# Nanobody substitutions at a helical surface of a Bacteroidota protein

The nanobody covers a mostly helical surface of a carboxymuconolactone decarboxylase-like domain-containing protein from Bacteroidota, where nonpolar side chains lie among polar groups and exposed backbone. Nothing here is measured in the laboratory: all structures and outcomes are computed predictions.

Target sequence: MARLKALNPEEATGKTKELFDVVNSKMGMVPNMMRTMGNSPAALNAYLGFNAALNSASIGGRLGELIALTVAGENGCNYCNSAHSYIGDKIGLDAAAIEQARSGTSADPKINAALVFVKAILNSRGHVSDTAFEDIKAAGYNDTQIVEIVAKVSLSIYTNYLNIVAGTDIDFPKLTPIQKN

Starting binder sequence: EVQLVESGGGVVQPGGSLRLSCAASGFTIDRYNMHWVRQAPGKGPEWVSSIKALFDATLYADSVKGRFTISRDNSKNTLYLQMNSLRPEDTALYYCARTNVFNGFGRSNLDEIDYSSQGTLVTVSS

Predicted starting complex, target first:
Amino acid sequence: MARLKALNPEEATGKTKELFDVVNSKMGMVPNMMRTMGNSPAALNAYLGFNAALNSASIGGRLGELIALTVAGENGCNYCNSAHSYIGDKIGLDAAAIEQARSGTSADPKINAALVFVKAILNSRGHVSDTAFEDIKAAGYNDTQIVEIVAKVSLSIYTNYLNIVAGTDIDFPKLTPIQKN
Amino acid sequence: EVQLVESGGGVVQPGGSLRLSCAASGFTIDRYNMHWVRQAPGKGPEWVSSIKALFDATLYADSVKGRFTISRDNSKNTLYLQMNSLRPEDTALYYCARTNVFNGFGRSNLDEIDYSSQGTLVTVSS
């Protein structure tokens, strides 16, 4: 089950309490991921700052969620898949878009090109081919947006690895795990 | 076009009740974080209550807990604030506001308001 303690927000003190109070004020509760990450106030603070900064990203929140779903699908993070599927639904992504993104595809050609690029990053550990780089530019993503895609992939990997290593208990609606061929 | 139009303000005696409404247009109310904010004469804005898109979680300022209830009716695209056991210190201009689900983990619920209503006056006096 869980390998790391999910701290109780009602018993938290010091910096951890401050950070949990911020999360609660924004979300109305403190998800298990933050309760787990909060074992290190430094790590939780860094995550909250990184996530908040990317909220201004020109790629936007919808593509951001689709990227997170693709990264979760590639890494097999059930917690992350459940969280981002729920968030995706709440921001108006339909079930088909969510399911496609879990497998790294989209019916929108420009979005699909971004998700293909995300998979290229993950599968090569950043050593994307000249063709993959030319393709993302040809799809209309500028330098700013390419940097933002890389940043979002990296943020998603961090939360995936934390939740997988920690065995974080799912506190979002549980979804069917992605089947690997 | 995004619009928020509030109503329901007025003058009441201490201990009385009022229900504020905030009709939304141009967006679907349950896909955003929705808030009630008040501003007493000569003071800055004070957050009162929120209903979150995620988990339908409700939050209240300590000064109103147990007396005020936030809710929404998605079929009417309308946000509500039921205010009971009103006190003179609840006298303020009340307005509703919207924030994006993705907005950061800032220190207050007022961070990153993108749209707000004009406000409706609530006066609690004996």

Numbering is sequential along each chain and follows no antibody scheme. Each candidate is built on, and compared with, the parent sequence, meaning the best design up to that point.

## Binder loops facing target Gly28, Tyr86 and Ile91

Candidate 1 carries A57S, where binder Ala57 rests against Gly28 in a target loop. Predicted binding with A57S roughly holds. The serine keeps that contact and adds a hydrogen bond to the Gly28 backbone, which may merely replace one made with water. The substitution is not kept.

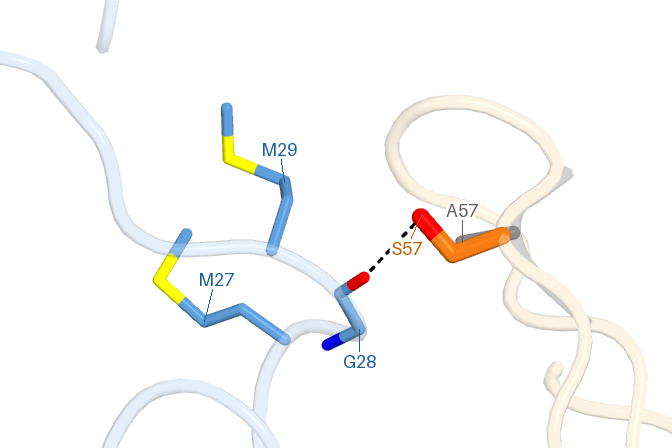
A57S beside target Met27, Gly28 and Met29, with the old side chain gray, the new one orange and target residues blue. These views use one predicted model apiece and draw its polar contacts as dashes; the discussion ignores those that don't recur across predictions.

Candidate 2 combines A57F, F102S, N109F and D111Q. Binder Ala57 meets target Gly28, and Phe102 lies against target Gly61, Ile87 and Ile91. Binder Asn109 grazes target Lys26, while Asp111 has no lasting contact. Carrying these substitutions, the binder is expected to attach less firmly, and they are dropped. No reliable pose emerges. Lost nonpolar contact at position 102 is one possible cause.

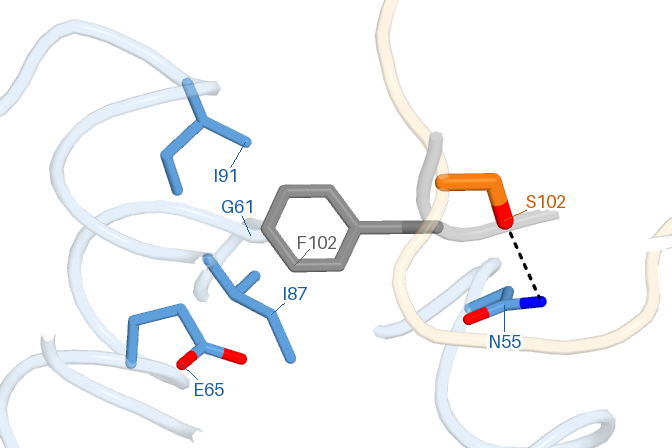
F102S with target Gly61, Ile87 and Ile91.

Candidate 3 carries L54I, D56Y, F105E and N109W. Binder Leu54 sits against target Tyr86, Ile87 and Lys90, and Asp56 has no regular partner. Binder Phe105 brushes target Met34 and Asn51, as Asn109 does target Lys26. The computed verdict is worsened binding, so the parent sequence stands. The complex is too uncertain to show which substitution is responsible.

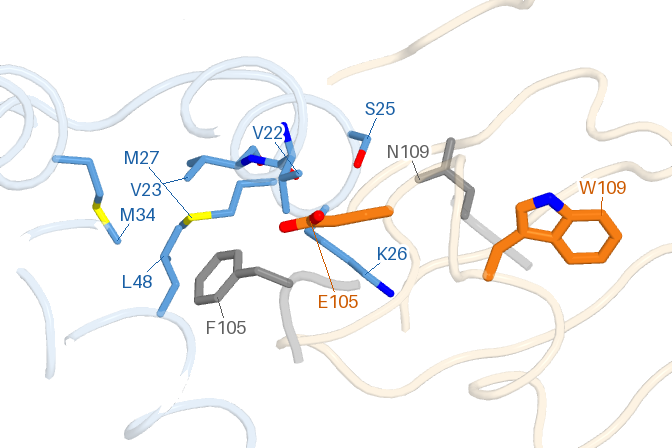
F105E and N109W, laid onto the earlier design's pose, near target Lys26, Met34 and Leu48.

Candidate 4 pairs F55V with S108G. Binder Phe55 nestles among target Met29, Tyr86 and Phe172, and its backbone hydrogen bonds to Tyr86. Binder Ser108 makes no consistent contact. The pair appears detrimental to predicted binding and is set aside. The pose is unresolved, but valine is plausibly too small to replace the ring.

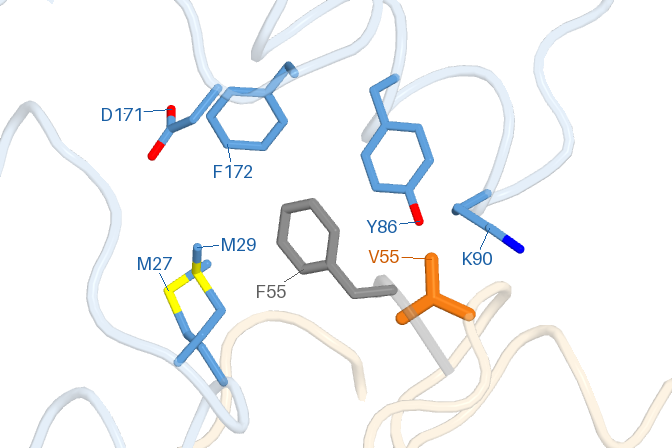
F55V, laid onto the earlier design's pose, with target Met29, Tyr86 and Phe172.

Candidate 5 carries L54I and F55E, changing adjacent binder residues that both lean on target Tyr86. Predicted binding worsens sharply, and neither is kept. The binder cannot be placed with confidence. A likely cost is putting a carboxylate among nonpolar side chains, although L54I may contribute.

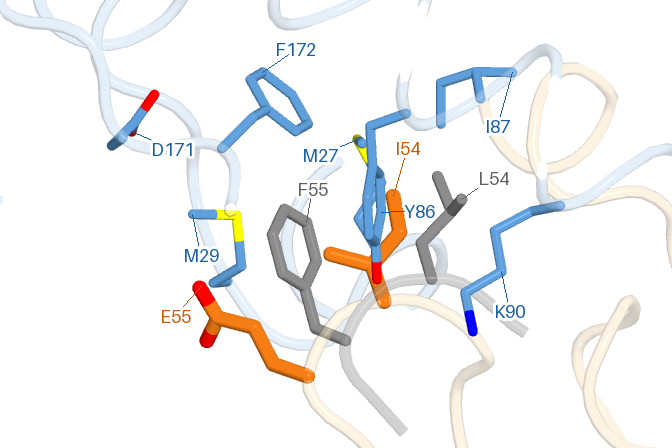
F55E and L54I with target Met29, Tyr86, Ile87 and Phe172.

Candidate 6 carries A53E alone, where binder Ala53 lightly touches target Tyr86 and Lys90. With it, the binder is expected to attach less firmly, so alanine stays. No dependable pose results. Despite the nearby positive charge, there may be too little room for glutamate.

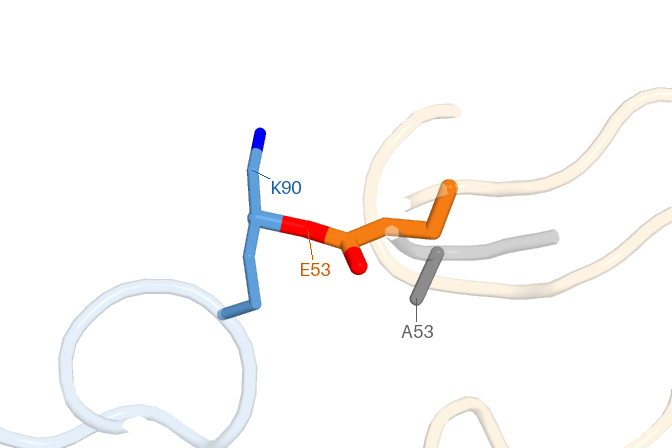
A53E beside target Lys90.

## Binder positions around target Ser25 and Asn55

Candidate 7 combines F105K and N109D. Binder Phe105 only skims target Met34 and Asn51, and Asn109 only skims target Lys26. The computed verdict is improved binding, and this becomes the parent sequence. Binder Lys105 just reaches target Ser25 and Ala52, while Asp109 has no stable partner, so the contacts do not explain the gain.

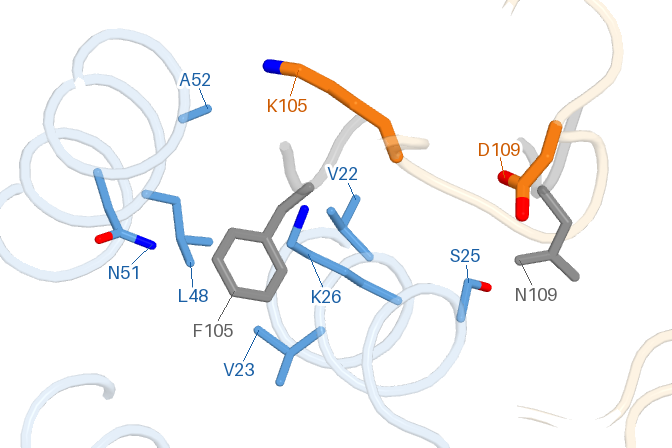
F105K and N109D near target Ser25, Lys26, Asn51 and Ala52.

Candidate 8 carries K52E and F55M. Binder Lys52 hydrogen bonds to the backbone of target Ser25, and Phe55 still sits among target Met29, Tyr86 and Phe172. The pair appears strongly detrimental to predicted binding and is dropped. The pose is uncertain, and either change could matter: glutamate cannot donate lysine's hydrogen bond, and methionine lacks a flat aromatic face.

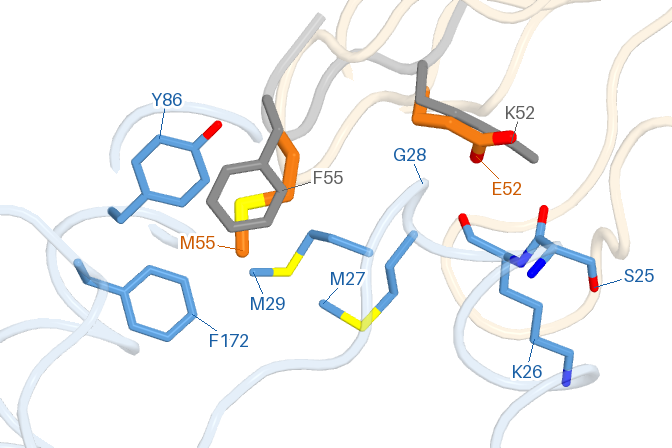
F55M and K52E with target Ser25, Met29, Tyr86 and Phe172.

Candidate 9 carries N100D, at a binder position with no persistent target contact. Predicted binding with N100D stays about level, and the parent sequence is retained. The aspartate finds no partner either, which probably explains the indifference.

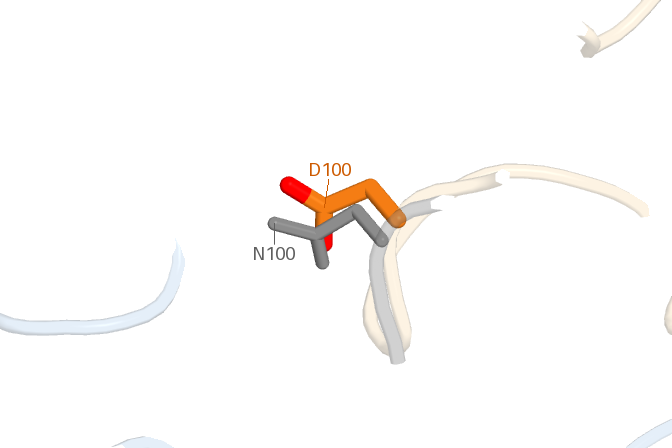
N100D, with no target residue close enough to be drawn.

Candidate 10 combines L59P, V101Y, F102M and G106R. Binder Leu59 rests on target Ser25, which Gly106 also grazes. Binder Val101 meets target Ile91, and Phe102 now spans target Asn55, Gly61, Glu65, Ile87 and Ile91. The resulting binder is expected to attach far less firmly and is discarded. It has no trustworthy pose. Proline may distort the backbone, or tyrosine may crowd target Ile91, but the effects cannot be separated.

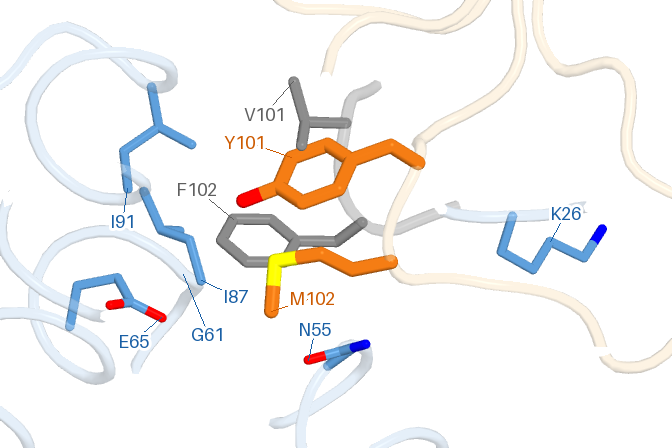
F102M and V101Y with target Asn55, Gly61, Glu65, Ile87 and Ile91.

Candidate 11 carries A57G, F102L, N103Y and G106F. Binder Ala57 lies on target Gly28, and Phe102 covers the patch just described. Binder Asn103 and Gly106 make glancing contact with target Lys26 and Ser25, respectively. The computed verdict is improved binding, and all four enter the parent sequence.

Binder Gly57 now scarcely meets target Gly28, while Leu102 retains target Asn55, Gly61 and Ile91. Binder Tyr103 lies against target Lys26 and Ala52, with a backbone hydrogen bond to target Asn55, and Phe106 reaches target Val22 and Leu48. Elsewhere, binder Lys52 gains contact with target Met27, Leu59 with target Asn24, and the Gly104 backbone bonds to target Ser56. The broader footprint is a plausible reason, though no single substitution can be credited.

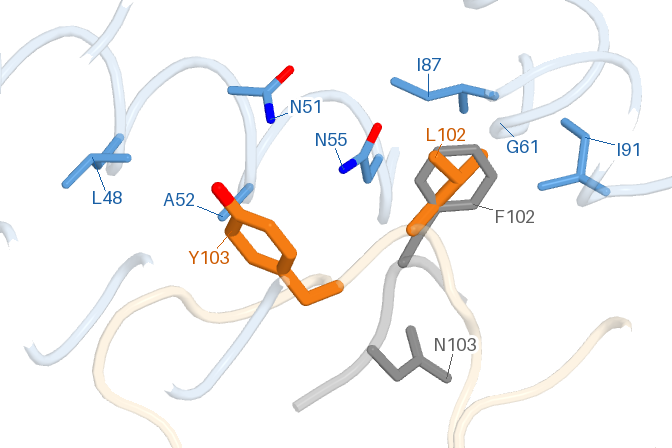
F102L and N103Y with target Ala52, Asn55, Gly61 and Ile91.

## The surface around target Lys26 and Leu48

Candidate 12 combines K52N, F55I, S108W and E112Q. Binder Lys52 bonds to the target Ser25 backbone and lies along target Lys26 and Met27, while Phe55 occupies its site by target Tyr86. Binder Ser108 and Glu112 hold target Lys26 by a hydrogen bond and a salt bridge, respectively. The set appears highly detrimental to predicted binding and is not kept. No convincing pose is found, perhaps because aromatic packing and several polar contacts are disturbed together.

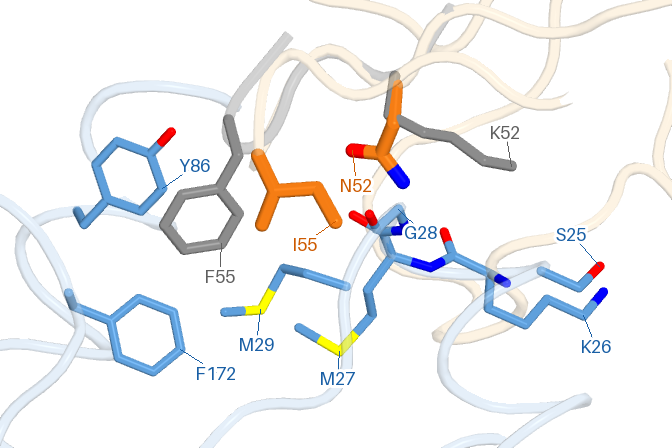
F55I and K52N, laid onto the earlier design's pose, with target Ser25, Lys26, Met29 and Tyr86.

Candidate 13 carries K105F alone, restoring the starting residue where binder Lys105 bonds through its backbone to target Lys26. Predicted binding with K105F improves, and it is carried forward. The ring settles among target Val22, Val23, Lys26, Met27, Leu48 and Asn51. Binder Lys52, Tyr103 and Gly104 gain hydrogen bonds to target Lys26, and binder Arg107 no longer sits near the like charge of target Lys15. Binder Tyr103 loses contact with target Ala52, as does Gly104 with target Ser56.

Burial of the ring probably contributes. Phenylalanine here made only marginal contact before candidate 7 replaced it, so its value seems to depend on the surrounding loop.

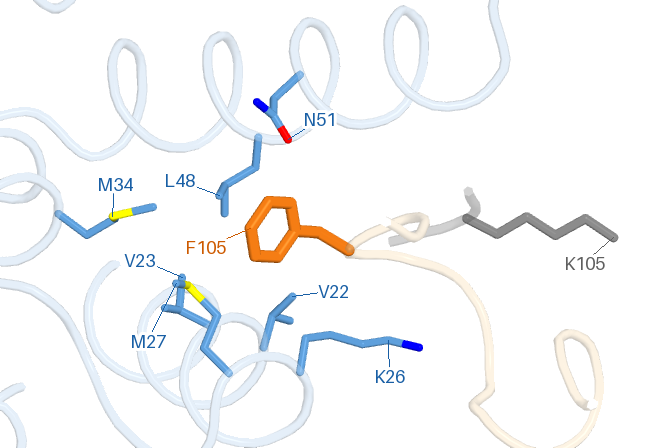
K105F, with the old binder laid onto the new pose, among target Val22, Val23, Lys26, Met27 and Leu48.

Candidate 14 carries Y103G, R107S and E112D. All three binder residues engage target Lys26: Tyr103 by packing and a hydrogen bond, Arg107 through its backbone, and Glu112 by a salt bridge. Carrying these substitutions, the binder is expected to attach more firmly, and it becomes the parent sequence. Binder Ser107 and Asp112 preserve their predecessors' interactions, while Gly103 only brushes target Ala52 and Asn55. These contacts leave the gain unexplained, although removing a positive charge near target Lys26 may help.

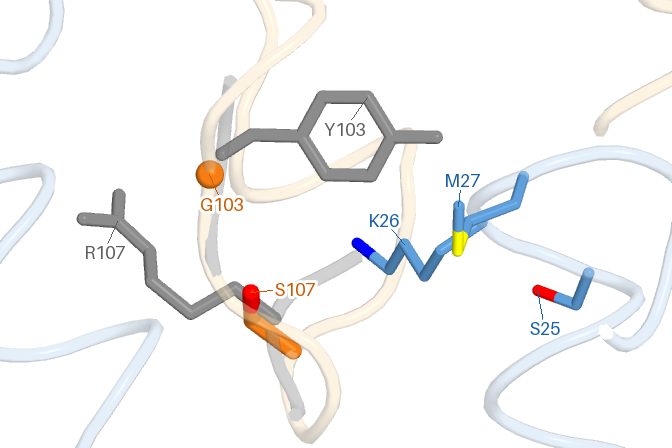
Y103G and R107S beside target Ser25, Lys26 and Met27.

Candidate 15 pairs K52G with G103Y. Binder Lys52 bonds to the backbone of target Ser25 and Lys26 and rests along Lys26 and Met27. Binder Gly103 skims target Ala52 and Asn55. The computed verdict is greatly worsened binding, with no reliable pose, and the pair is dropped. Earlier parent sequences tolerate Tyr103, so loss of the lysine is the likelier cause, though it is not tested alone.

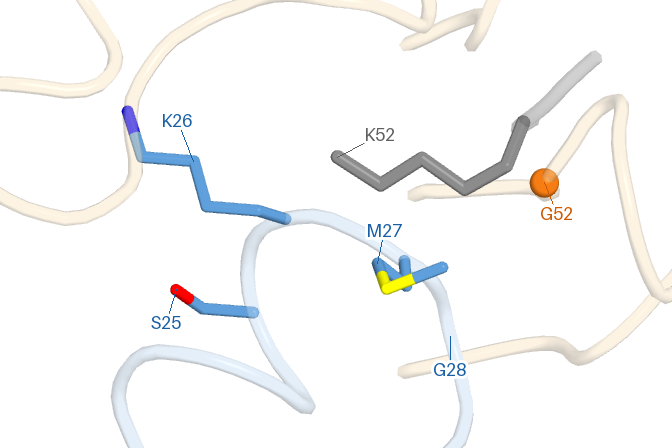
K52G with target Ser25, Lys26, Met27 and Gly28.

Candidate 16 carries L102T and F106M. Binder Leu102 contacts target Asn55, Gly61 and Ile91, and Phe106 covers target Leu19, Val22 and Leu48. The pair appears detrimental to predicted binding and is not adopted. The threonine only grazes target Asn55, Ile87 and Ile91, while the methionine shifts to target Leu48, Gly49 and Ala52. Reduced nonpolar packing at either site could account for the loss.

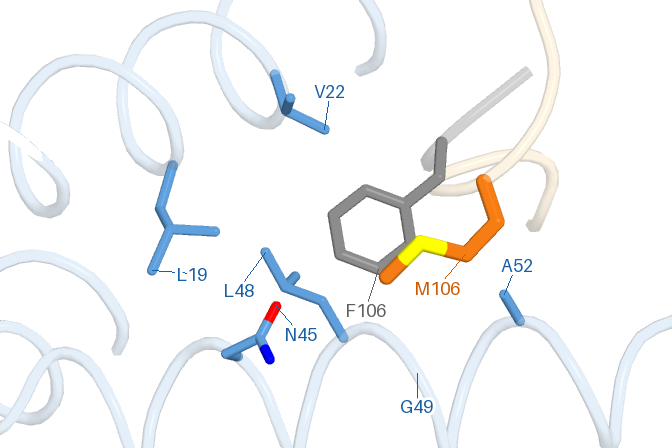
F106M with target Leu19, Val22, Leu48, Gly49 and Ala52.

## The whole interface

Candidate 14 ranks highest, with a confidently modelled interface and far better predicted binding than the start. It differs from the start by A57G, F102L, N103G, G106F, R107S, N109D and E112D.

Final binder sequence: EVQLVESGGGVVQPGGSLRLSCAASGFTIDRYNMHWVRQAPGKGPEWVSSIKALFDGTLYADSVKGRFTISRDNSKNTLYLQMNSLRPEDTALYYCARTNVLGGFFSSDLDDIDYSSQGTLVTVSS

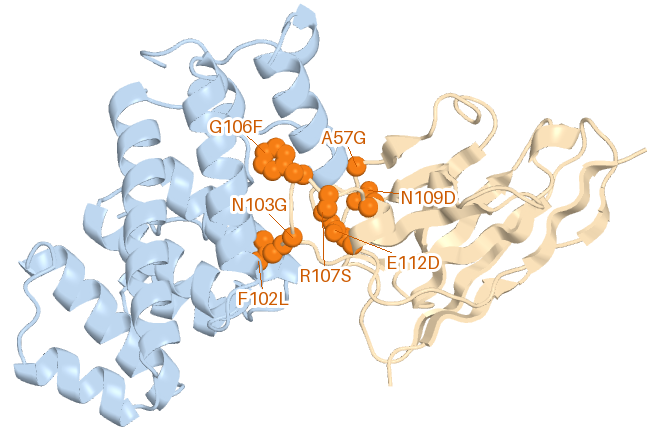
The whole final complex, with the target pale blue, the binder pale orange and side chains that differ from the start as orange spheres.

The predictions favor keeping binder Lys52 as a hydrogen bond donor to the target backbone at Ser25 and Lys26, Leu54 against target Tyr86, Ile87 and Lys90, and an aromatic Phe55 among target Met29, Tyr86 and Phe172. Every candidate that alters these positions ranks lower, although each contains more than one substitution.

In the binder's long loop, they favor nonpolar Val101 and Leu102 against target Ile91, and phenylalanines at 105 and 106 over target Val22 and Leu48. Target Lys26 is met by backbone hydrogen bonds from binder Gly104 and Ser107 and by salt bridges from binder Asp109 and Asp112.

Modest changes at binder positions 57 and 100 make little predicted difference. The predictions disfavor glutamate at binder position 53 and, on the evidence of combined substitutions, short or acidic residues at 52, nonaromatic residues at 55 and small polar residues at 102.